A tryptophan on a loop is the bulkiest residue of this site, which also offers tyrosines, prolines and a histidine. The target is a DUF3499 family protein from Actinomycetota, and the binder is a nanobody. All structures and outcomes described here are computed, and none has been measured.

Target sequence: MSRRCARPGCGQPADTTLSYDYAQRLVWLDDLHFDNSPANHDLCRRHADRTQPPKGWELRDRRSAAQAAVTLTFAS

Starting nanobody: EVQLQASGGGLVQAGGSLRLSCAASRSIANFVLLGWYRQAPGKQRELVASIHFDDLVKYPDSVKGRFAISRDNAENTVYLQMNSLKPEDTAVYYCNTIDNRAEDFWGQGTQVTVSS

The predicted pose of the binder on its target:
């Protein structure tokens, strides 16, 4: 049972969860959540990498590649 | 303020089709979420279809494969194509947007009645 990219026409296996924080106007990218929440979208790596937030919103990428980059800093 | 006008509802026989339209008073190109909800008497309002800013779509299982949401940014209009209609699809259908300021706007409902 594999979850698939939500982008119409794609069909690739998902590896990313996209979610929204409306109060802070953030779009989050995370490694694929265990829970398949109806409030979120599953994306393949390609489409997750191409995600652009709405104007006035910020994209925050918490996938393992982004987390690896953070561990190289002392401020987080 | 965004004004939304839903239209296209009506009476249709089971198995038939309808196309709902929701015209917005300003550009929808930067909206975060465009959606359709429905509410039957005595029931809670439920999501029927949504399309996000990057064209991600969602449908509940009850309508998946039968309904299709789309948008036309040049016309500032959101559509809901409803095919293979069933009596249980009878409801008032509302369009909804969340703009890029995360403000929520609702249109007036349009009645859809599907006869058996």
């Amino acid at each position: 049972m594999s979850r698939r990219c939500a982008r119409p026409g794609c069909g690739q296996p998902a590896d990313t969860t996209l979610s929204y924080d409306y109060a802070q106007r953030l779009v989050w990218l995370d490694d694929l959540h265990f829970d398949n929440s109806p409030a979120n979208h599953d994306l393949c790596r390609r489409h997750a990498d191409r995600t652009q937030p709405p104007k006035g919103w910020e994209l925050r990428d918490r996938r393992s590649a982004a987390q690896a980059a953070v561990t190289l800093t002392f401020a987080s | 303020e965004v004004q939304l006008q839903a239209s296209g509802g009506g009476l249709v026989q089971a198995g038939g089709s309808l196309r709902l339209s929701c015209a917005a008073s300003r550009s929808i190109a930067n909206f975060v979420l465009l959606g359709w909800y429905r509410q039957a008497p005595g029931k809670q309002r439920e999501l029927v279809a949504s399309i996000h800013f990057d064209d991600l779509v969602k449908y509940p299982d009850s309508v998946k494969g039968r309904f299709a949401i789309s948008r036309d940014n040049a016309e500032n209009t959101v559509y809901l194509q409803m095919n293979s209609l069933k009596p249980e699809d009878t409801a008032v259908y509302y369009c909804n947007t969340i703009d890029n300021r995360a403000e929520d706007f609702w249109g007036q409902g349009t009645q859809v009645t599907v006869s058996s």

Numbering runs sequentially along each chain and follows no antibody scheme. Each candidate is compared with the parent sequence, the best design up to that point, and mutations are always in the binder.

What happens when Leu33 in CDR1, which only grazes target Tyr22, changes to Phe?

Prediction: The candidate ranks about the same, and the parent sequence stays. Phe33 also just brushes Tyr22, so the larger ring seems to add little.

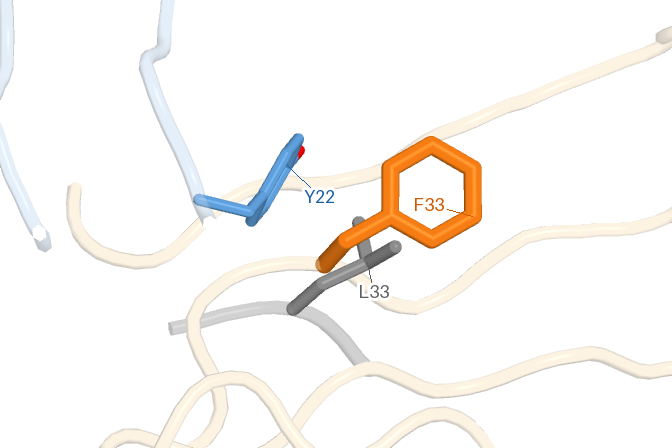
Leu33 to Phe beside target Tyr22, with the old side chain gray, the new one orange and the target blue. Each close-up shows one of several predicted models, with close polar atoms joined by dashes; the text counts only contacts that most of the models share.

How does CDR2 respond to Asp54 to Gln together with Asp55 to Gly? Asp54 makes a salt bridge and a backbone hydrogen bond with target Arg7, while Asp55 skims target Arg7 and Pro8.

Prediction: The modelled interface improves, and both mutations are kept. Gln54 gives up the salt bridge but retains the backbone bond, rests against target Thr51 and Gln52, and hydrogen-bonds to the Gln52 backbone. Neighboring contacts shift too. The salt bridge appears dispensable, though neither mutation can be credited alone.

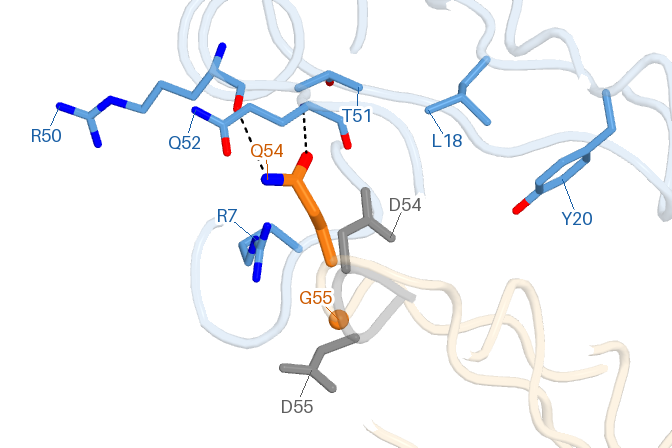
Asp54 to Gln and Asp55 to Gly, with target Arg7, Thr51 and Gln52.

Asn100 in CDR3 hydrogen-bonds to the backbone of target Lys55 and, through its own backbone, to target Trp57. What does Asn100 to Phe do?

Prediction: The candidate ranks far worse and is dropped. No reliable binding pose emerges. Phe cannot make a side-chain hydrogen bond, and its bulk may also displace the loop.

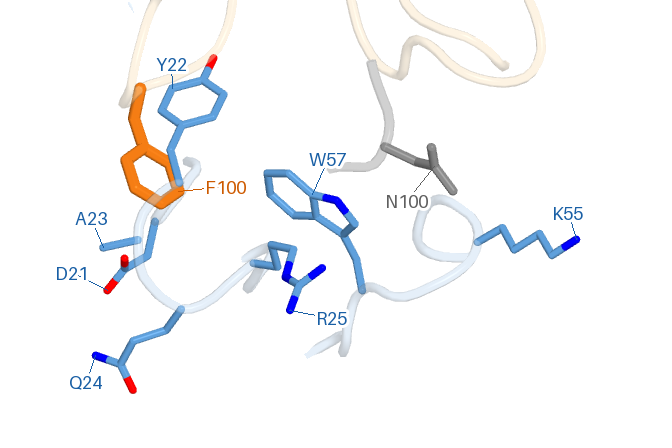
Asn100 to Phe, overlaid on the parent's pose near target Tyr22, Lys55 and Trp57.

What about Gly55 to Trp, at a CDR2 position in faint contact with target Arg7 and Pro8?

Prediction: Predicted affinity is lower, so Gly55 stays. The binder's placement becomes uncertain, perhaps because this turn needs glycine's flexibility or lacks room for an indole ring.

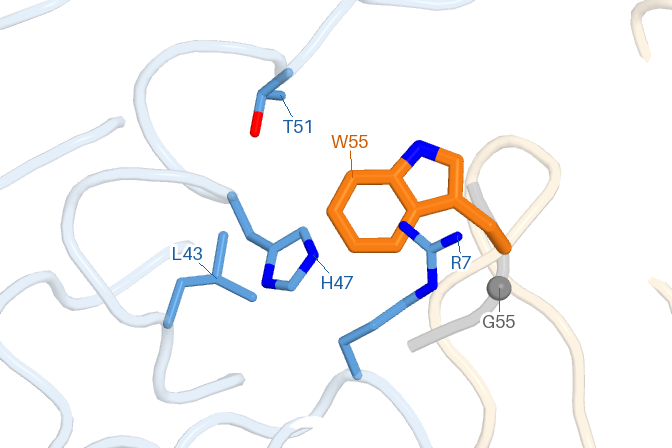
Gly55 to Trp, with target Arg7, Leu43, His47 and Thr51.

Leu33 lies at the edge of target Tyr20, Tyr22 and His41, and Val57 in CDR2 sits against target Pro8. What follows from Leu33 to Ile plus Val57 to Ile?

Prediction: The ranking is essentially unchanged, and neither mutation is kept. Ile33 settles against Tyr20 and Ile57 still meets Pro8, but these conservative swaps bring no evident net gain.

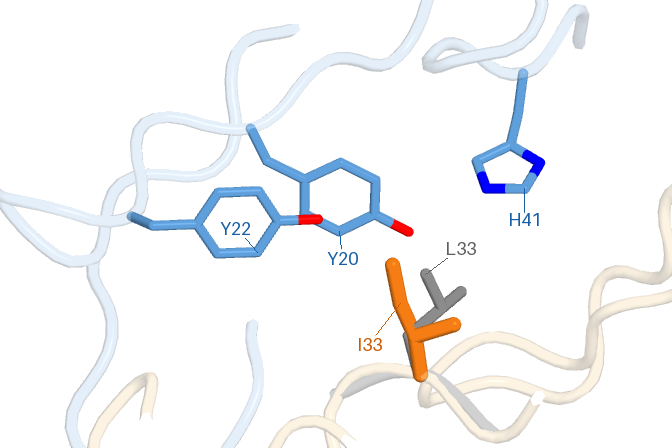
Leu33 to Ile, with target Tyr20, Tyr22 and His41.

Ile98 in CDR3 leans on target Tyr22. How does Ile98 to Pro fare?

Prediction: It underperforms badly in silico and is discarded. The complex cannot be modelled with confidence. Proline probably removes hydrophobic cover from the tyrosine while constraining the backbone at the base of the loop.

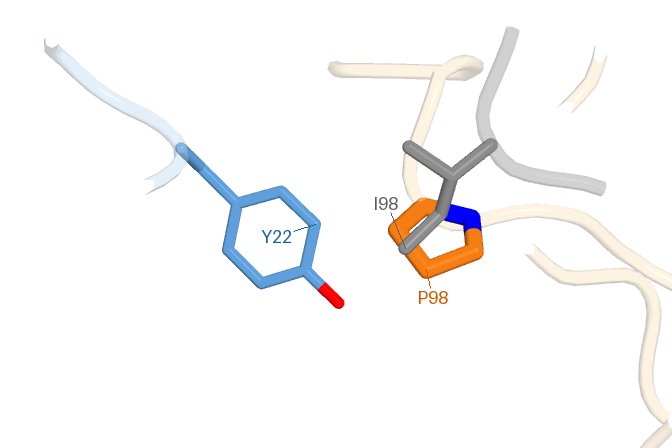
Ile98 to Pro, overlaid on the parent's pose beside target Tyr22.

What does His52 to Leu change in CDR2, where the histidine contacts target Leu18 and His41?

Prediction: The candidate ranks level with the parent sequence, which stands. Leu52 touches target Tyr20 and His41, but binder Val32 and Phe53 lose contact with Tyr20, so gains and losses may cancel.

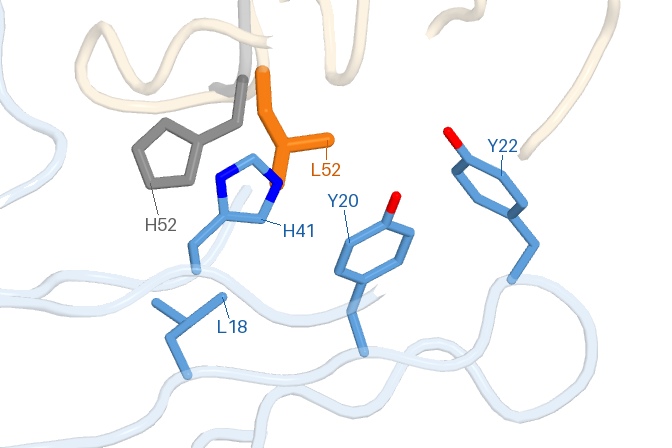
His52 to Leu among target Leu18, Tyr20, Tyr22 and His41.

Phe53 in CDR2 nestles among target Tyr20, Val27, Thr51, Pro53 and Pro54, while Asn100 bonds to target Lys55 and Trp57. What if Phe53 to Leu is combined with Asn100 to Pro?

Prediction: The modelled interface deteriorates sharply, and the pair is rejected. No dependable pose is found. Leu may underfill the hydrophobic patch, and Pro lacks both the side-chain amide and the backbone NH, but their effects cannot be separated.

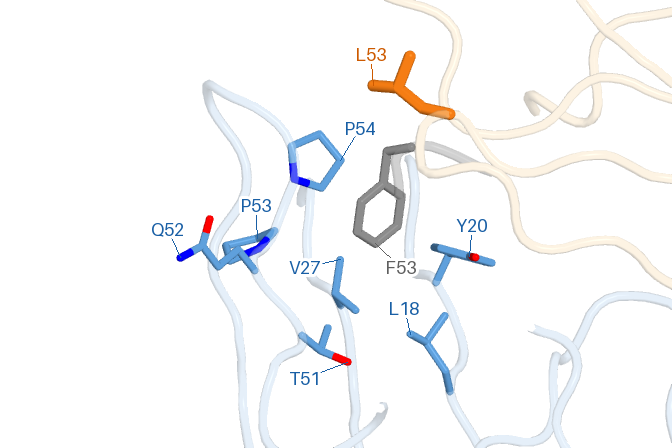
Phe53 to Leu, with target Tyr20, Val27, Pro53 and Pro54.

His52 still rests against target Leu18 and His41. What comes of His52 to Asn?

Prediction: This candidate outperforms the parent sequence in silico and replaces it. Asn52 stays against His41 and hydrogen-bonds to target Tyr20. Binder Lys58 gains a bond to target Asn36, while binder Gln54 loses its bond to target Gln52. Since Leu made no difference here, a compact polar group able to pair with the tyrosine is the likely advantage.

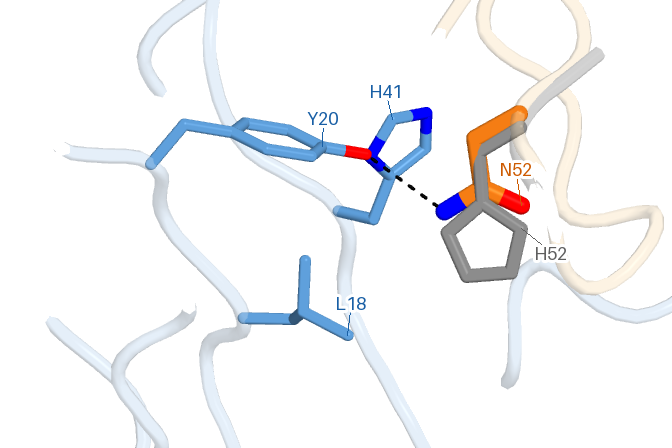
His52 to Asn, with target Leu18, Tyr20 and His41.

Leu56 in CDR2 touches target Ala6, Arg7, His41 and Leu43, and Phe53 covers target Tyr20, Val27, Pro53 and Pro54. What is the effect of Phe53 to Ala with Leu56 to Phe?

Prediction: Predicted affinity is far lower, and neither mutation survives. The model settles on no trustworthy arrangement. Emptying the patch under position 53, crowding position 56, or both could be responsible.

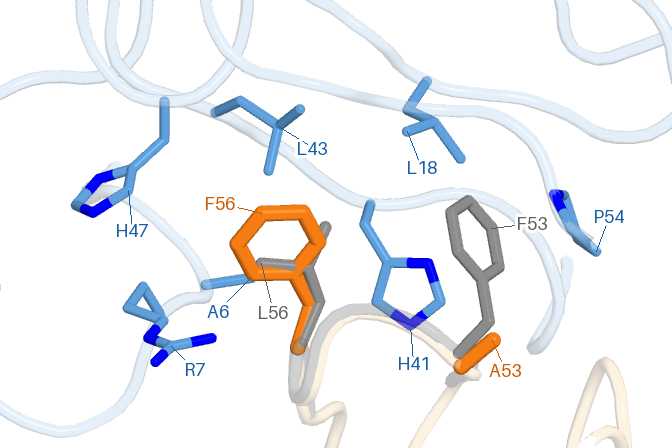
Leu56 to Phe and Phe53 to Ala, with target Ala6, His41, Leu43 and Pro54.

Ala102 in CDR3 lies against target Tyr22. How does Ala102 to Tyr compare?

Prediction: It ranks far worse, so Ala102 remains. Tyr102 still contacts Tyr22, and binder Lys58 loses its bond to target Asn36. That hardly explains so large a drop, though crowding is plausible.

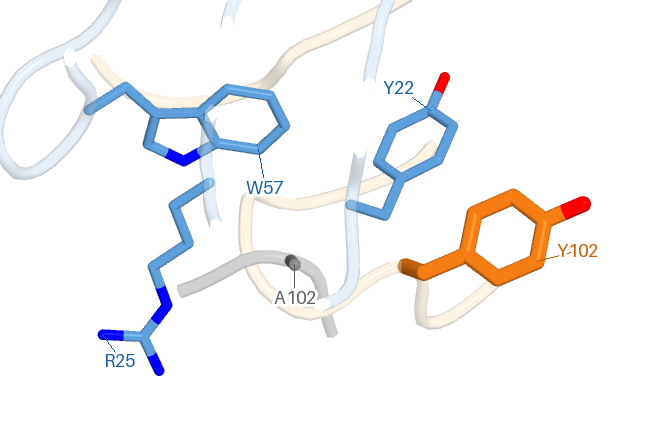
Ala102 to Tyr, with target Tyr22, Arg25 and Trp57.

Phe31 in CDR1 has no lasting contact with the target. What results from Phe31 to Trp?

Prediction: The candidate underperforms in silico and is set aside. Trp31 makes no consistent contact either, so the interface contacts do not explain the loss.

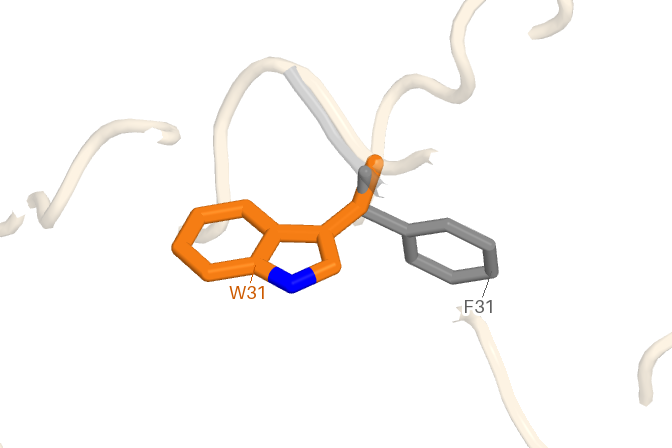
Phe31 to Trp, with no target residue near enough to draw.

What happens with Leu56 to Ala, given that the leucine meets target Ala6, Arg7, His41 and Leu43?

Prediction: Predicted affinity is higher, and Ala56 is carried forward. It keeps contact with Ala6 and His41. Binder Gln54 shifts its packing from target Thr51 to Leu43, and binder Phe53 now reaches target Leu18 and Thr51. The smaller side chain may let its neighbors seat more closely.

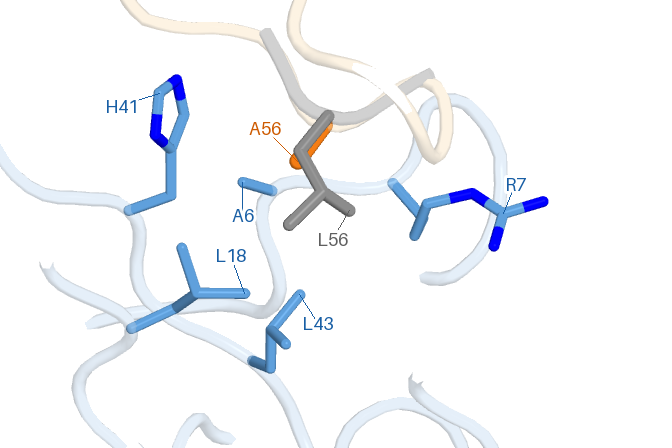
Leu56 to Ala, with target Ala6, Arg7, His41 and Leu43.

Gln54 now touches target Leu43, hydrogen-bonds to target Thr51 and holds target Arg7 through its backbone. What does Gln54 to Ile bring?

Prediction: The candidate ranks better and becomes the parent sequence. Ile54 loses the Thr51 bond but keeps the Arg7 bond and the Leu43 contact. A branched hydrocarbon probably suits that leucine better than an amide does.

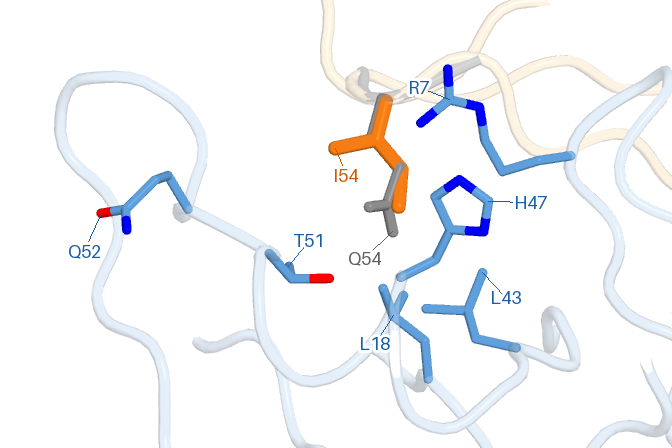
Gln54 to Ile, with target Arg7, Leu43 and Thr51.

With Ile54 against target Leu43 and its backbone bonded to target Arg7, how does Ile54 to Pro fare?

Prediction: The modelled interface deteriorates, and Ile54 is retained. Pro54 preserves the Arg7 bond but no longer reaches Leu43, which suggests that this hydrophobic contact matters.

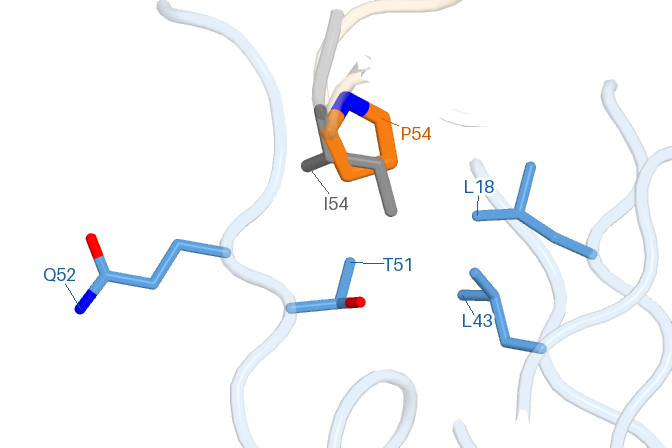
Ile54 to Pro, with target Leu18, Leu43, Thr51 and Gln52.

What does Ile98 to Leu do where CDR3 presses on target Tyr22?

Prediction: Predicted affinity is much lower, and Ile98 stays. Leu98 still touches Tyr22, so the contacts leave the result unexplained. Since Pro also does poorly here, isoleucine's beta-branched shape may be what supports the loop.

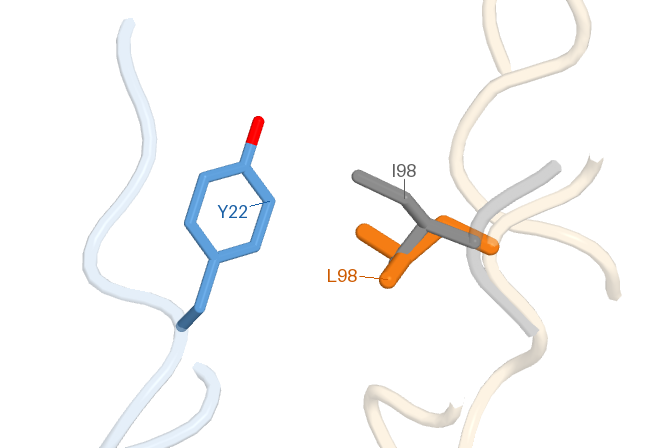
Ile98 to Leu beside target Tyr22.

In CDR2, Ser50 hydrogen-bonds to target His41. Lys58 lies along target Pro38 and bonds to target Asn36 and the backbone of Ser37 and Asn40. What follows from Ser50 to Asn with Lys58 to Asn?

Prediction: The candidate performs comparably in silico and is not adopted. Asn50 bonds to His41 and the Pro38 backbone, while Asn58 rests on Pro38 and bonds to the backbone of Pro38 and Asn40. One polar network seems to substitute for another.

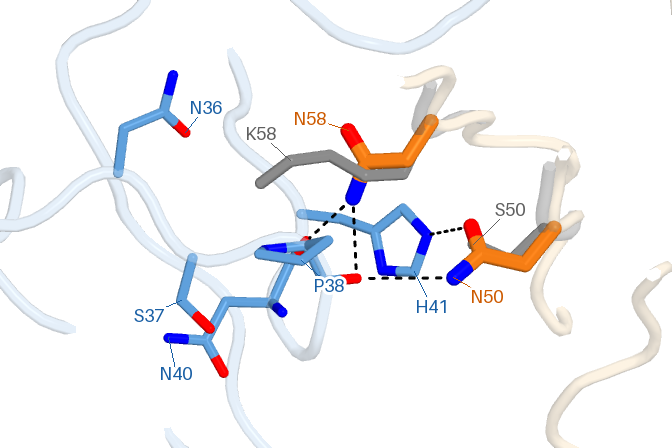
Lys58 to Asn and Ser50 to Asn, with target Asn36, Pro38, Asn40 and His41.

Ala102 sets its methyl group against target Tyr22. What is the effect of Ala102 to Gly?

Prediction: The candidate ranks worse and is dropped. Gly102 only brushes target Tyr22 and Trp57. Taken with the Tyr result, this suggests a space suited to a small side chain.

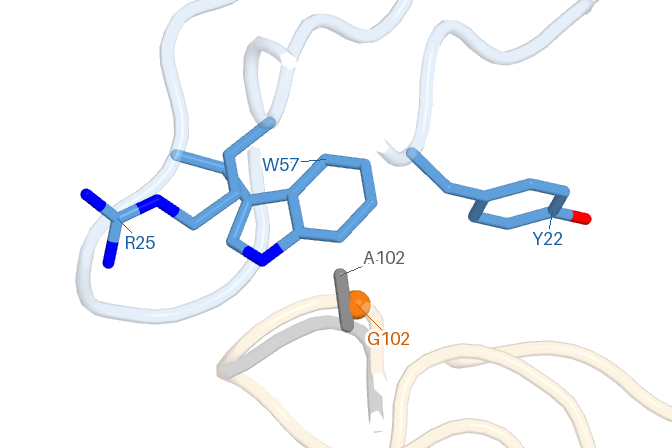
Ala102 to Gly, with target Tyr22, Arg25 and Trp57.

The best design overall carries His52 to Asn, Asp54 to Ile, Asp55 to Gly and Leu56 to Ala, all in CDR2. It ranks far better than the starting nanobody, and its interface is predicted with confidence.

Final nanobody: EVQLQASGGGLVQAGGSLRLSCAASRSIANFVLLGWYRQAPGKQRELVASINFIGAVKYPDSVKGRFAISRDNAENTVYLQMNSLKPEDTAVYYCNTIDNRAEDFWGQGTQVTVSS

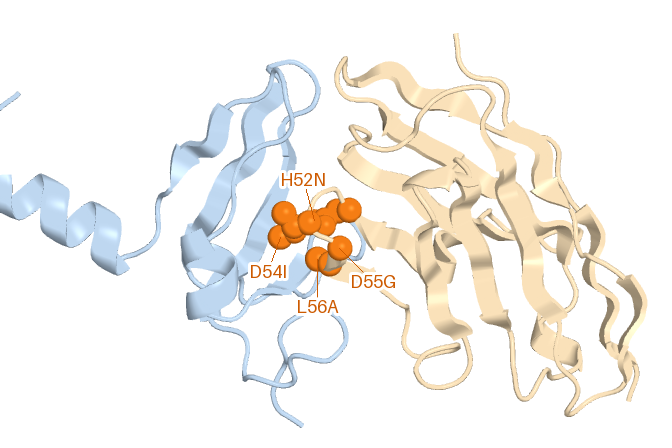
The final complex, with the target pale blue, the binder pale orange and the side chains that differ from the start as orange spheres.

Against this target, the predictions favor a CDR2 that mixes hydrophobic side chains with small ones. Binder Phe53 covers the patch around target Leu18, Tyr20, Val27, Pro53 and Pro54 and looks worth keeping, although it is only ever replaced alongside another mutation. Position 52 does best with a compact hydrogen-bond partner for target Tyr20, position 54 with Ile against target Leu43, and positions 55 and 56 with Gly and Ala. Binder positions 50 and 58 accept more than one polar pairing with the target's stretch from Asn36 to His41.

In CDR3, the predictions favor Ile98 and Ala102 against target Tyr22, and Asn100 beside target Trp57, which binder Val32 also touches from CDR1. They disfavor larger aromatic residues at binder positions 31, 55, 100 and 102, proline at 54 or 98, and even such modest changes as Leu at 98 or Gly at 102.